# Fitting a Nanobody to the Glutamate-Rich Helices of UPF0235 Protein ENG44_02970

## The starting design and how it sits

The target is UPF0235 protein ENG44_02970 from Desulfurococcales, and the binder is a nanobody of 122 residues. The structures and binding effects described here are all calculated; none comes from an experiment. Residues are numbered sequentially along each chain as shown.

Target sequence: MYSVCSYFYIILQHQFLWVQIMTEEYEEVLYKYITEGENYVDITIYVKPESNETRLVVESGELVFYTREPAEKGRANASLVHFLSKVLGLPISKIDIVHGVRSRVKRIRIYDAKLDQVLPKIAKAIAGQE

Starting nanobody: QVQLQESGGGLVQAGGSLRLSCAASGTTFLVNVMGWYRQAPGKEREFVATIRLLGAIKYADSVKGRFTISRDNAKNTVYLQMNSLKPEDTAVYYCAVETVSLGPSLTRKDYWGQGTQVTVSS

The nanobody sits mainly on helical parts of the target, one stretch running from T23 to Y31 and another from L115 to A123. The surface is mixed. Target residues Y31, L115, L119, P120 and A123 offer nonpolar or aromatic contacts, while E24, E27 and E28 supply negative charge.

All three binder loops take part. In CDR1, L30 lies against target Y31, L115 and L119, and N32 hydrogen-bonds to target E27 and Y31. In CDR2, R52 forms a salt bridge with target E27 and touches T23, L53 meets P120, and L54 contacts E27, Y31, L119 and A123. In CDR3, V100, L102 and L106 gather around target Y31, and R108 pairs with E27 and E28. This design is the first reference.

## CDR2 and the tip of CDR3

The first mutant combines L30→Y, R52→I and L54→P. In the reference, L30 and L54 make nonpolar contacts with the target's helices, while R52 pairs with target E27. The mutant is predicted to bind far more weakly, so the reference stands. No reliable placement emerges for the new side chains. Losing the positive charge opposite E27 probably contributes, but the three mutations came together and their effects cannot be separated.

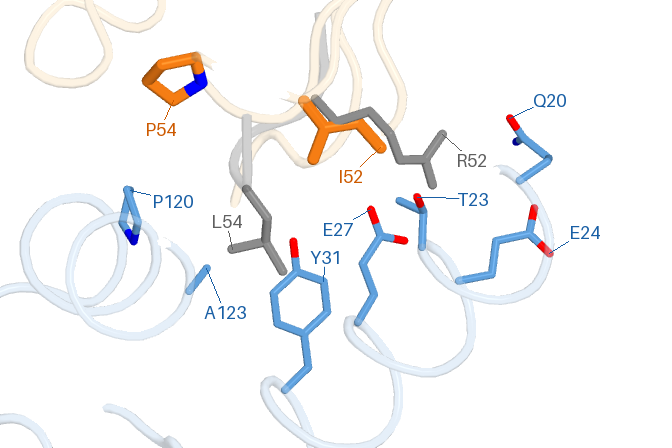
R52→I and L54→P laid onto the earlier design's pose, near target T23, E27, Y31 and A123; the old side chains are gray, the new ones orange and the target's residues blue. Only one of the repeated predictions is pictured each time, with dashes for its possible hydrogen bonds; the text goes by what most predictions agree on, which may be fewer bonds.

The next mutant changes only L54→F, replacing a leucine that touches target E27, Y31, L119 and A123 with a larger aromatic residue. It is inferior by the score, and the reference is kept. The model does not place F54 with confidence. Its extra bulk may be hard to fit among these residues.

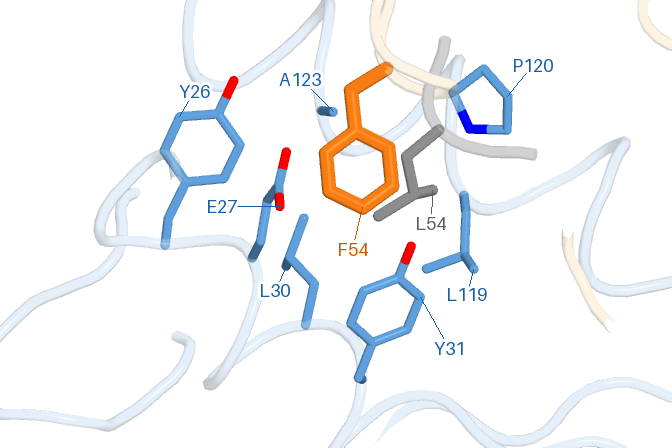
Close-up of L54→F with target Y26, E27, Y31, L119 and A123.

In CDR3, L102 rests against target Y31. The mutation L102→D exchanges its nonpolar side chain for a negatively charged one. This is predicted to impair binding severely, and the reference does not change. D102 has no dependable position in the model. A likely reason is that a charged group gives up the nonpolar contact with Y31, on a surface already rich in negative charge.

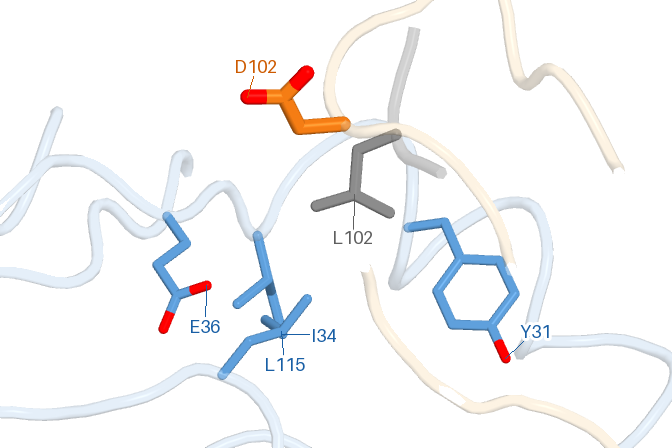
Close-up of L102→D with target Y31, I34, E36 and L115.

Three CDR2 mutations come together in the following mutant: L54→I, K58→G and Y59→F. L54 has the contacts already described, K58 touches target F16, and Y59 has no steady contact with the target. The mutant is predicted to improve binding, and it becomes the reference, carrying I54, G58 and F59 forward.

The pose shifts. I54 now meets target Y26, E27 and A123, while G58 and F59 make no steady contact. Elsewhere, binder L30 gains contact with target D116, and binder E98 comes near target E24, a pairing of like charges. I54 keeps a nonpolar side chain of similar size against the helices, which may help, but the gain belongs to the trio and not to any one member.

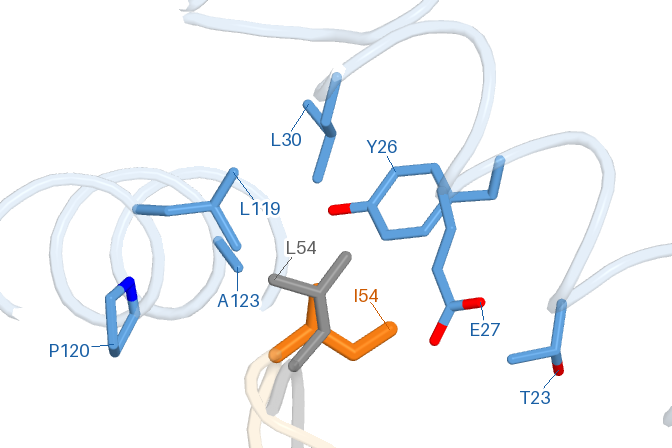
Close-up of L54→I with target Y26, E27, L119, P120 and A123.

Position 102 returns with L102→F. The leucine still touches target Y31, and phenylalanine offers a larger, aromatic surface. The score barely distinguishes this mutant from the reference, which remains in place. F102 keeps the contact with Y31 and adds L115. The wider contact brings no clear predicted gain, and the contacts do not explain why.

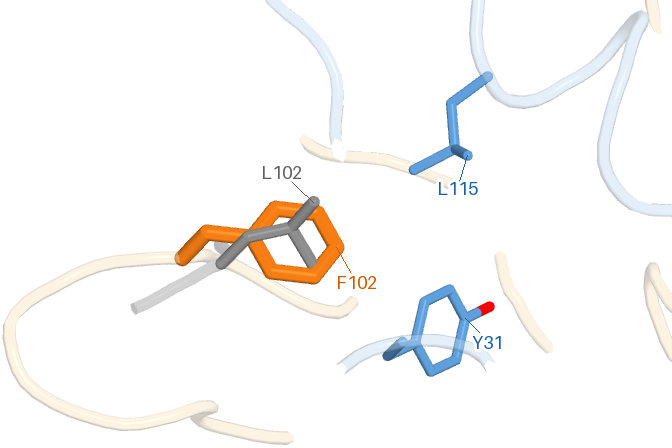
Close-up of L102→F with target Y31 and L115.

## The polar and charged contacts

The next mutant joins L30→I, R52→Q and R108→N. In the reference, L30 touches target Y31, L115 and D116; R52 touches T23 and pairs with E27; and R108 lies against E24 and pairs with E27 and E28. The mutant is expected to be a much weaker binder, and the reference holds. None of the new side chains is placed reliably. Two positive charges vanish from beside a cluster of glutamates, which probably matters, although the separate contributions remain unknown.

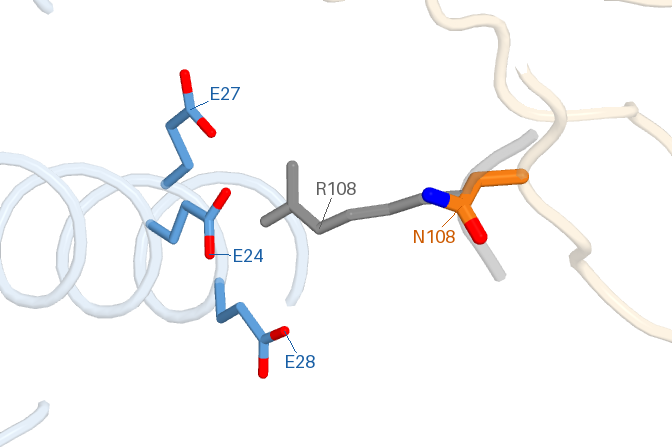
R108→N laid onto the earlier design's pose, with target E24, E27 and E28.

R52→K is a gentler test, because lysine keeps the positive charge of the arginine that touches target T23 and pairs with E27. Even so, it is predicted to weaken binding greatly, and the reference keeps R52. K52 retains the salt bridge with E27 but loses T23. The pose also shifts: binder N32 no longer packs against target Y31, and binder E98 moves away from E24. Positive charge alone therefore seems insufficient here; arginine's larger charged group may be better suited to reaching both T23 and E27.

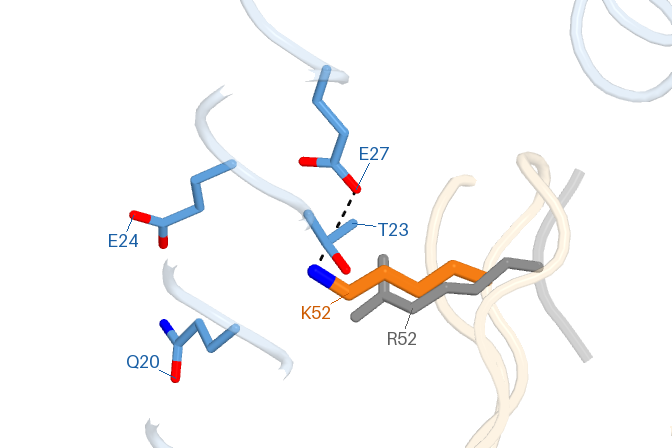
Close-up of R52→K with target Q20, T23, E24 and E27.

Another triple mutant carries L30→V, N32→V and L53→E. L30 has its contacts with target Y31, L115 and D116, N32 hydrogen-bonds to E27 and Y31, and L53 packs against L119 and P120. By the score, this mutant is far inferior, and nothing is carried forward. The model gives no trustworthy position for any of the three replacements. Valine cannot supply the side-chain hydrogen bonds of N32, and glutamate puts a charge where L53 made nonpolar contact; either could contribute, but the combination does not say how much.

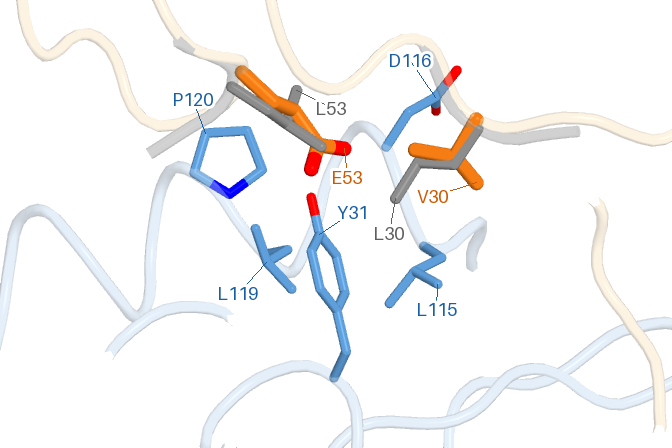
L30→V and L53→E laid onto the earlier design's pose, with target Y31, L115, D116, L119 and P120.

N32→L tests that asparagine by itself. Leucine is similar in size but nonpolar, whereas N32 hydrogen-bonds to target E27 and Y31 and also packs on Y31. The mutant is predicted to bind much more weakly, leaving the reference unchanged. L32 has no settled placement. The simplest inference is that this position needs a polar side chain able to hydrogen-bond.

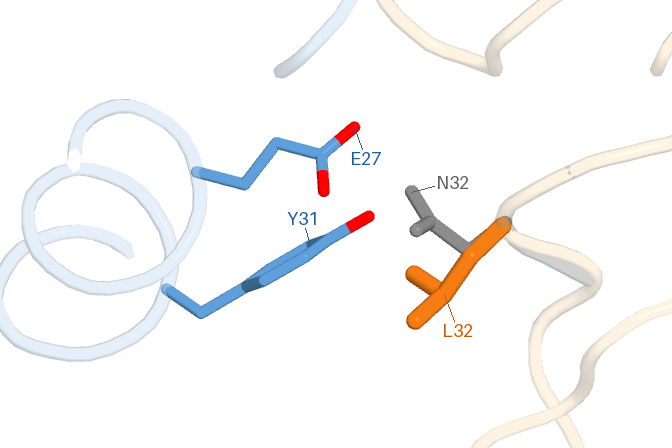
N32→L laid onto the earlier design's pose, with target E27 and Y31.

## The nonpolar edge at L53

L53 packs against target L119 and P120. The mutation L53→F keeps the position nonpolar but makes it larger and aromatic. It is predicted to impair binding, and L53 stays in the reference. F53 reaches target L115, D116 and L119, and the backbone of binder G103 gains a hydrogen bond with the backbone of target Y31. In exchange, binder L30 loses L115 and D116, and binder I54 loses Y26. The larger ring may gain its contacts at its neighbors' expense.

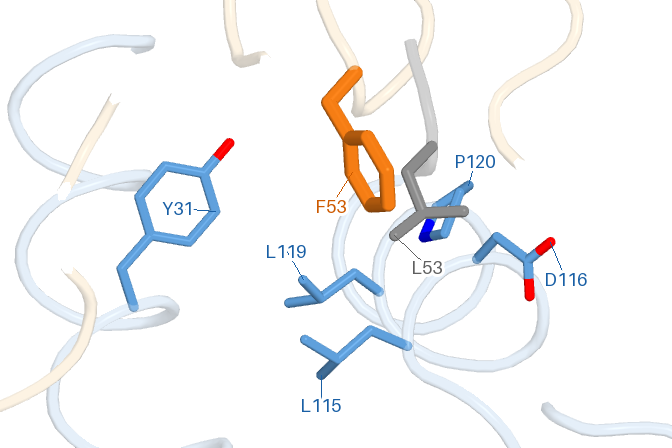
Close-up of L53→F with target Y31, L115, D116, L119 and P120.

At the same position, L53→P swaps the flexible leucine side chain for a compact ring tied back to the backbone. The predicted loss is large, and the reference again stays as it is. P53 is not placed with confidence. Proline's smaller reach and rigidity may both count against it.

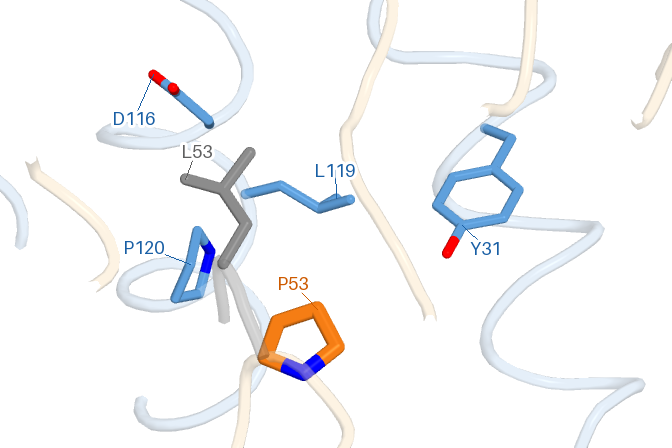
Close-up of L53→P with target Y31, D116, L119 and P120.

## The arginines beside the glutamates

R52→D reverses the charge at the residue that pairs with target E27 and touches T23. This mutant is expected to be a far weaker binder, and R52 is retained. D52 finds no reliable position. Aspartate would bring negative charge toward E27, so repulsion is a plausible cause.

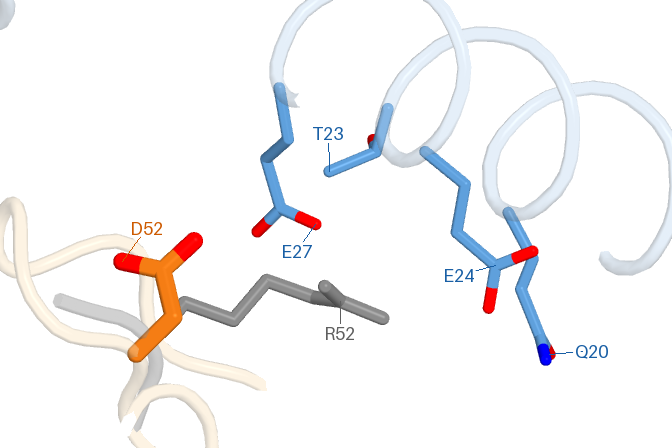
R52→D laid onto the earlier design's pose, with target Q20, T23, E24 and E27.

R108→L removes the other arginine, which packs on target E24 and forms salt bridges with E27 and E28. Binding is predicted to weaken severely, so R108 remains. The model offers no confident view of L108. Leucine cannot balance the negative charge of these glutamates, which is the likeliest reason.

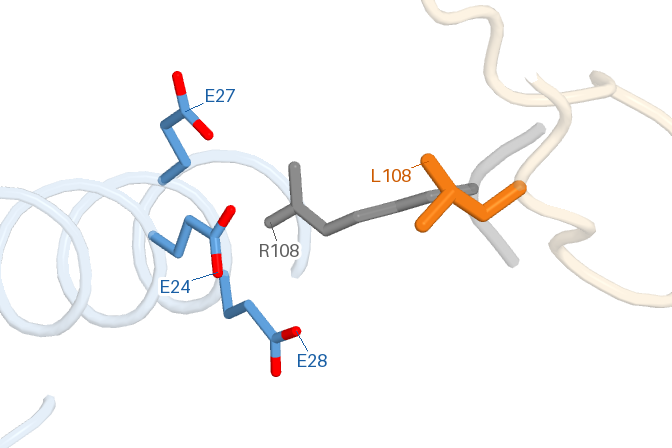
R108→L laid onto the earlier design's pose, with target E24, E27 and E28.

The same R108→L mutation next appears with L30→I and L106→R. Here L30 packs on target Y31, L115 and D116, L106 packs on Y31, and R108 has the glutamate contacts just described. The mutant is nearly level with the reference, which is not replaced.

The pose is different. I30 touches target L115 and D116, L108 packs on I11, and the side chain of R106 hydrogen-bonds to the backbone of Y31 and I34 while packing on Y31. The new arginine may compensate for the lost one, but the changed pose and the joint mutations leave this unproven.

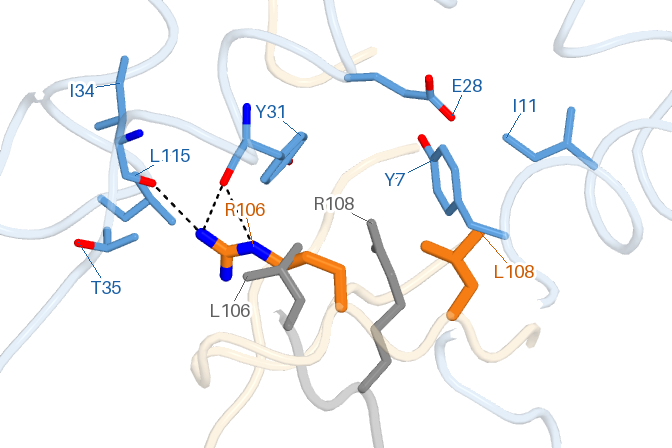
Close-up of L106→R and R108→L with target I11, E28, Y31, I34 and L115.

## Side chains around Y31 and the helix edge

L30→Y now stands alone. The leucine packs on target Y31, L115 and D116; tyrosine is larger and adds a hydroxyl group to an aromatic ring. The mutant is superior by the score and becomes the reference, with Y30 carried forward. Y30 hydrogen-bonds to target E36 and packs on E36 and L115. Its mix of polar and aromatic character probably suits this spot. The poor result of the first triple mutant therefore need not be blamed on Y30.

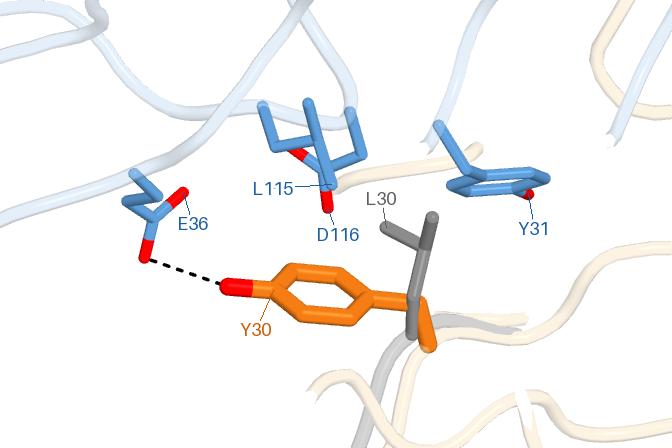
Close-up of L30→Y with target Y31, E36, L115 and D116.

L102→V trims the CDR3 residue that packs on target Y31 to a smaller nonpolar one. It is predicted to strengthen binding, so V102 joins the reference. V102 still meets Y31, and binder L53 gains contact with target D116. These modest changes do not fully explain the improvement; the smaller side chain may simply fit better.

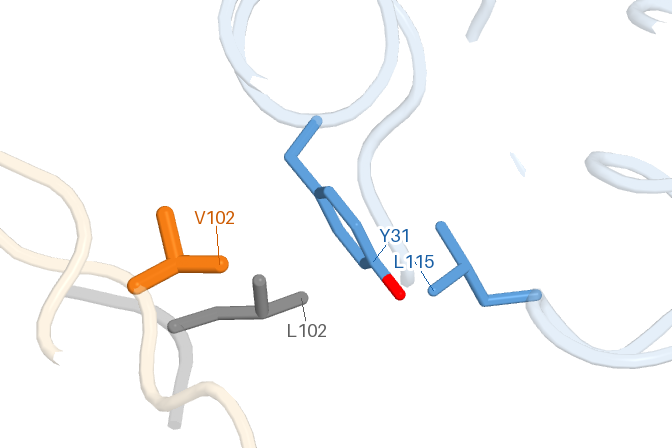
Close-up of L102→V with target Y31 and L115.

I54→Y replaces the isoleucine that packs on target Y26, E27 and A123 with a larger, aromatic and partly polar residue. The mutant is predicted to bind far more weakly, and I54 stays. Y54 is given no dependable placement. As with F54 earlier, bulk is a reasonable suspect.

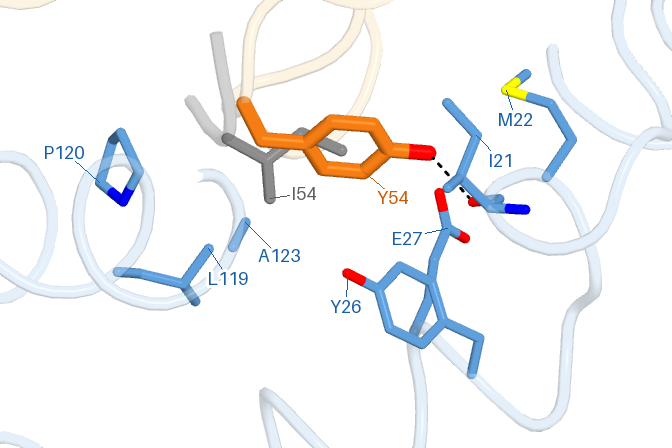
Close-up of I54→Y with target Y26, E27, L119, P120 and A123.

## The best design and what this target wants

The last reference is the overall best, and it is predicted to bind much more tightly than the starting design. It differs from the start by L30→Y, L54→I, K58→G, Y59→F and L102→V.

Best nanobody: QVQLQESGGGLVQAGGSLRLSCAASGTTFYVNVMGWYRQAPGKEREFVATIRLIGAIGFADSVKGRFTISRDNAKNTVYLQMNSLKPEDTAVYYCAVETVSVGPSLTRKDYWGQGTQVTVSS

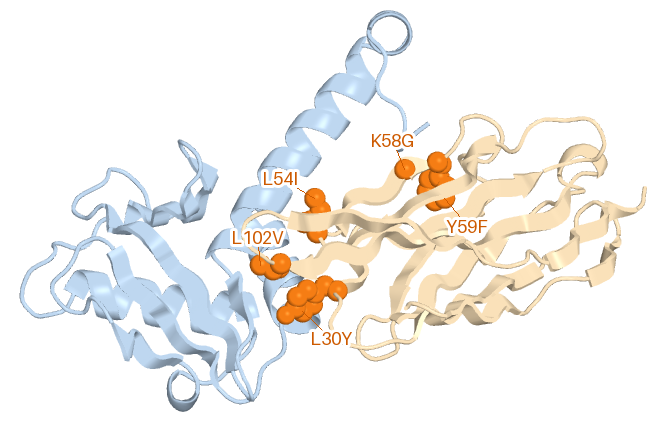
The whole final complex, with the target in pale blue, the binder in pale orange and the side chains that differ from the start as orange spheres.

The predictions favor a binder that answers the target's glutamates with arginine and its nonpolar patches with side chains of fitting size. R52 is the least replaceable position tested: isoleucine and glutamine fail in combinations, and lysine and aspartate fail alone. R108 also matters in this pose, although leucine is tolerated in a different pose when L106→R and L30→I accompany it. N32 should stay polar, since leucine alone is costly.

Around these polar contacts, shape decides much. Position 53 favors leucine over phenylalanine or proline. Position 54 favors a medium-sized aliphatic residue over an aromatic one, though isoleucine's advantage over leucine was seen only alongside K58→G and Y59→F. Position 102 accepts leucine, phenylalanine or valine, with valine preferred, but not aspartate. At position 30, tyrosine is favored for its contacts with target E36 and L115.

What to avoid, then, is negative charge facing the glutamates or Y31, loss of the arginines, and aromatic bulk at positions 53 and 54. Binder E98 still lies near target E24 and E27, an apparent mismatch of like charges that no mutation here tests.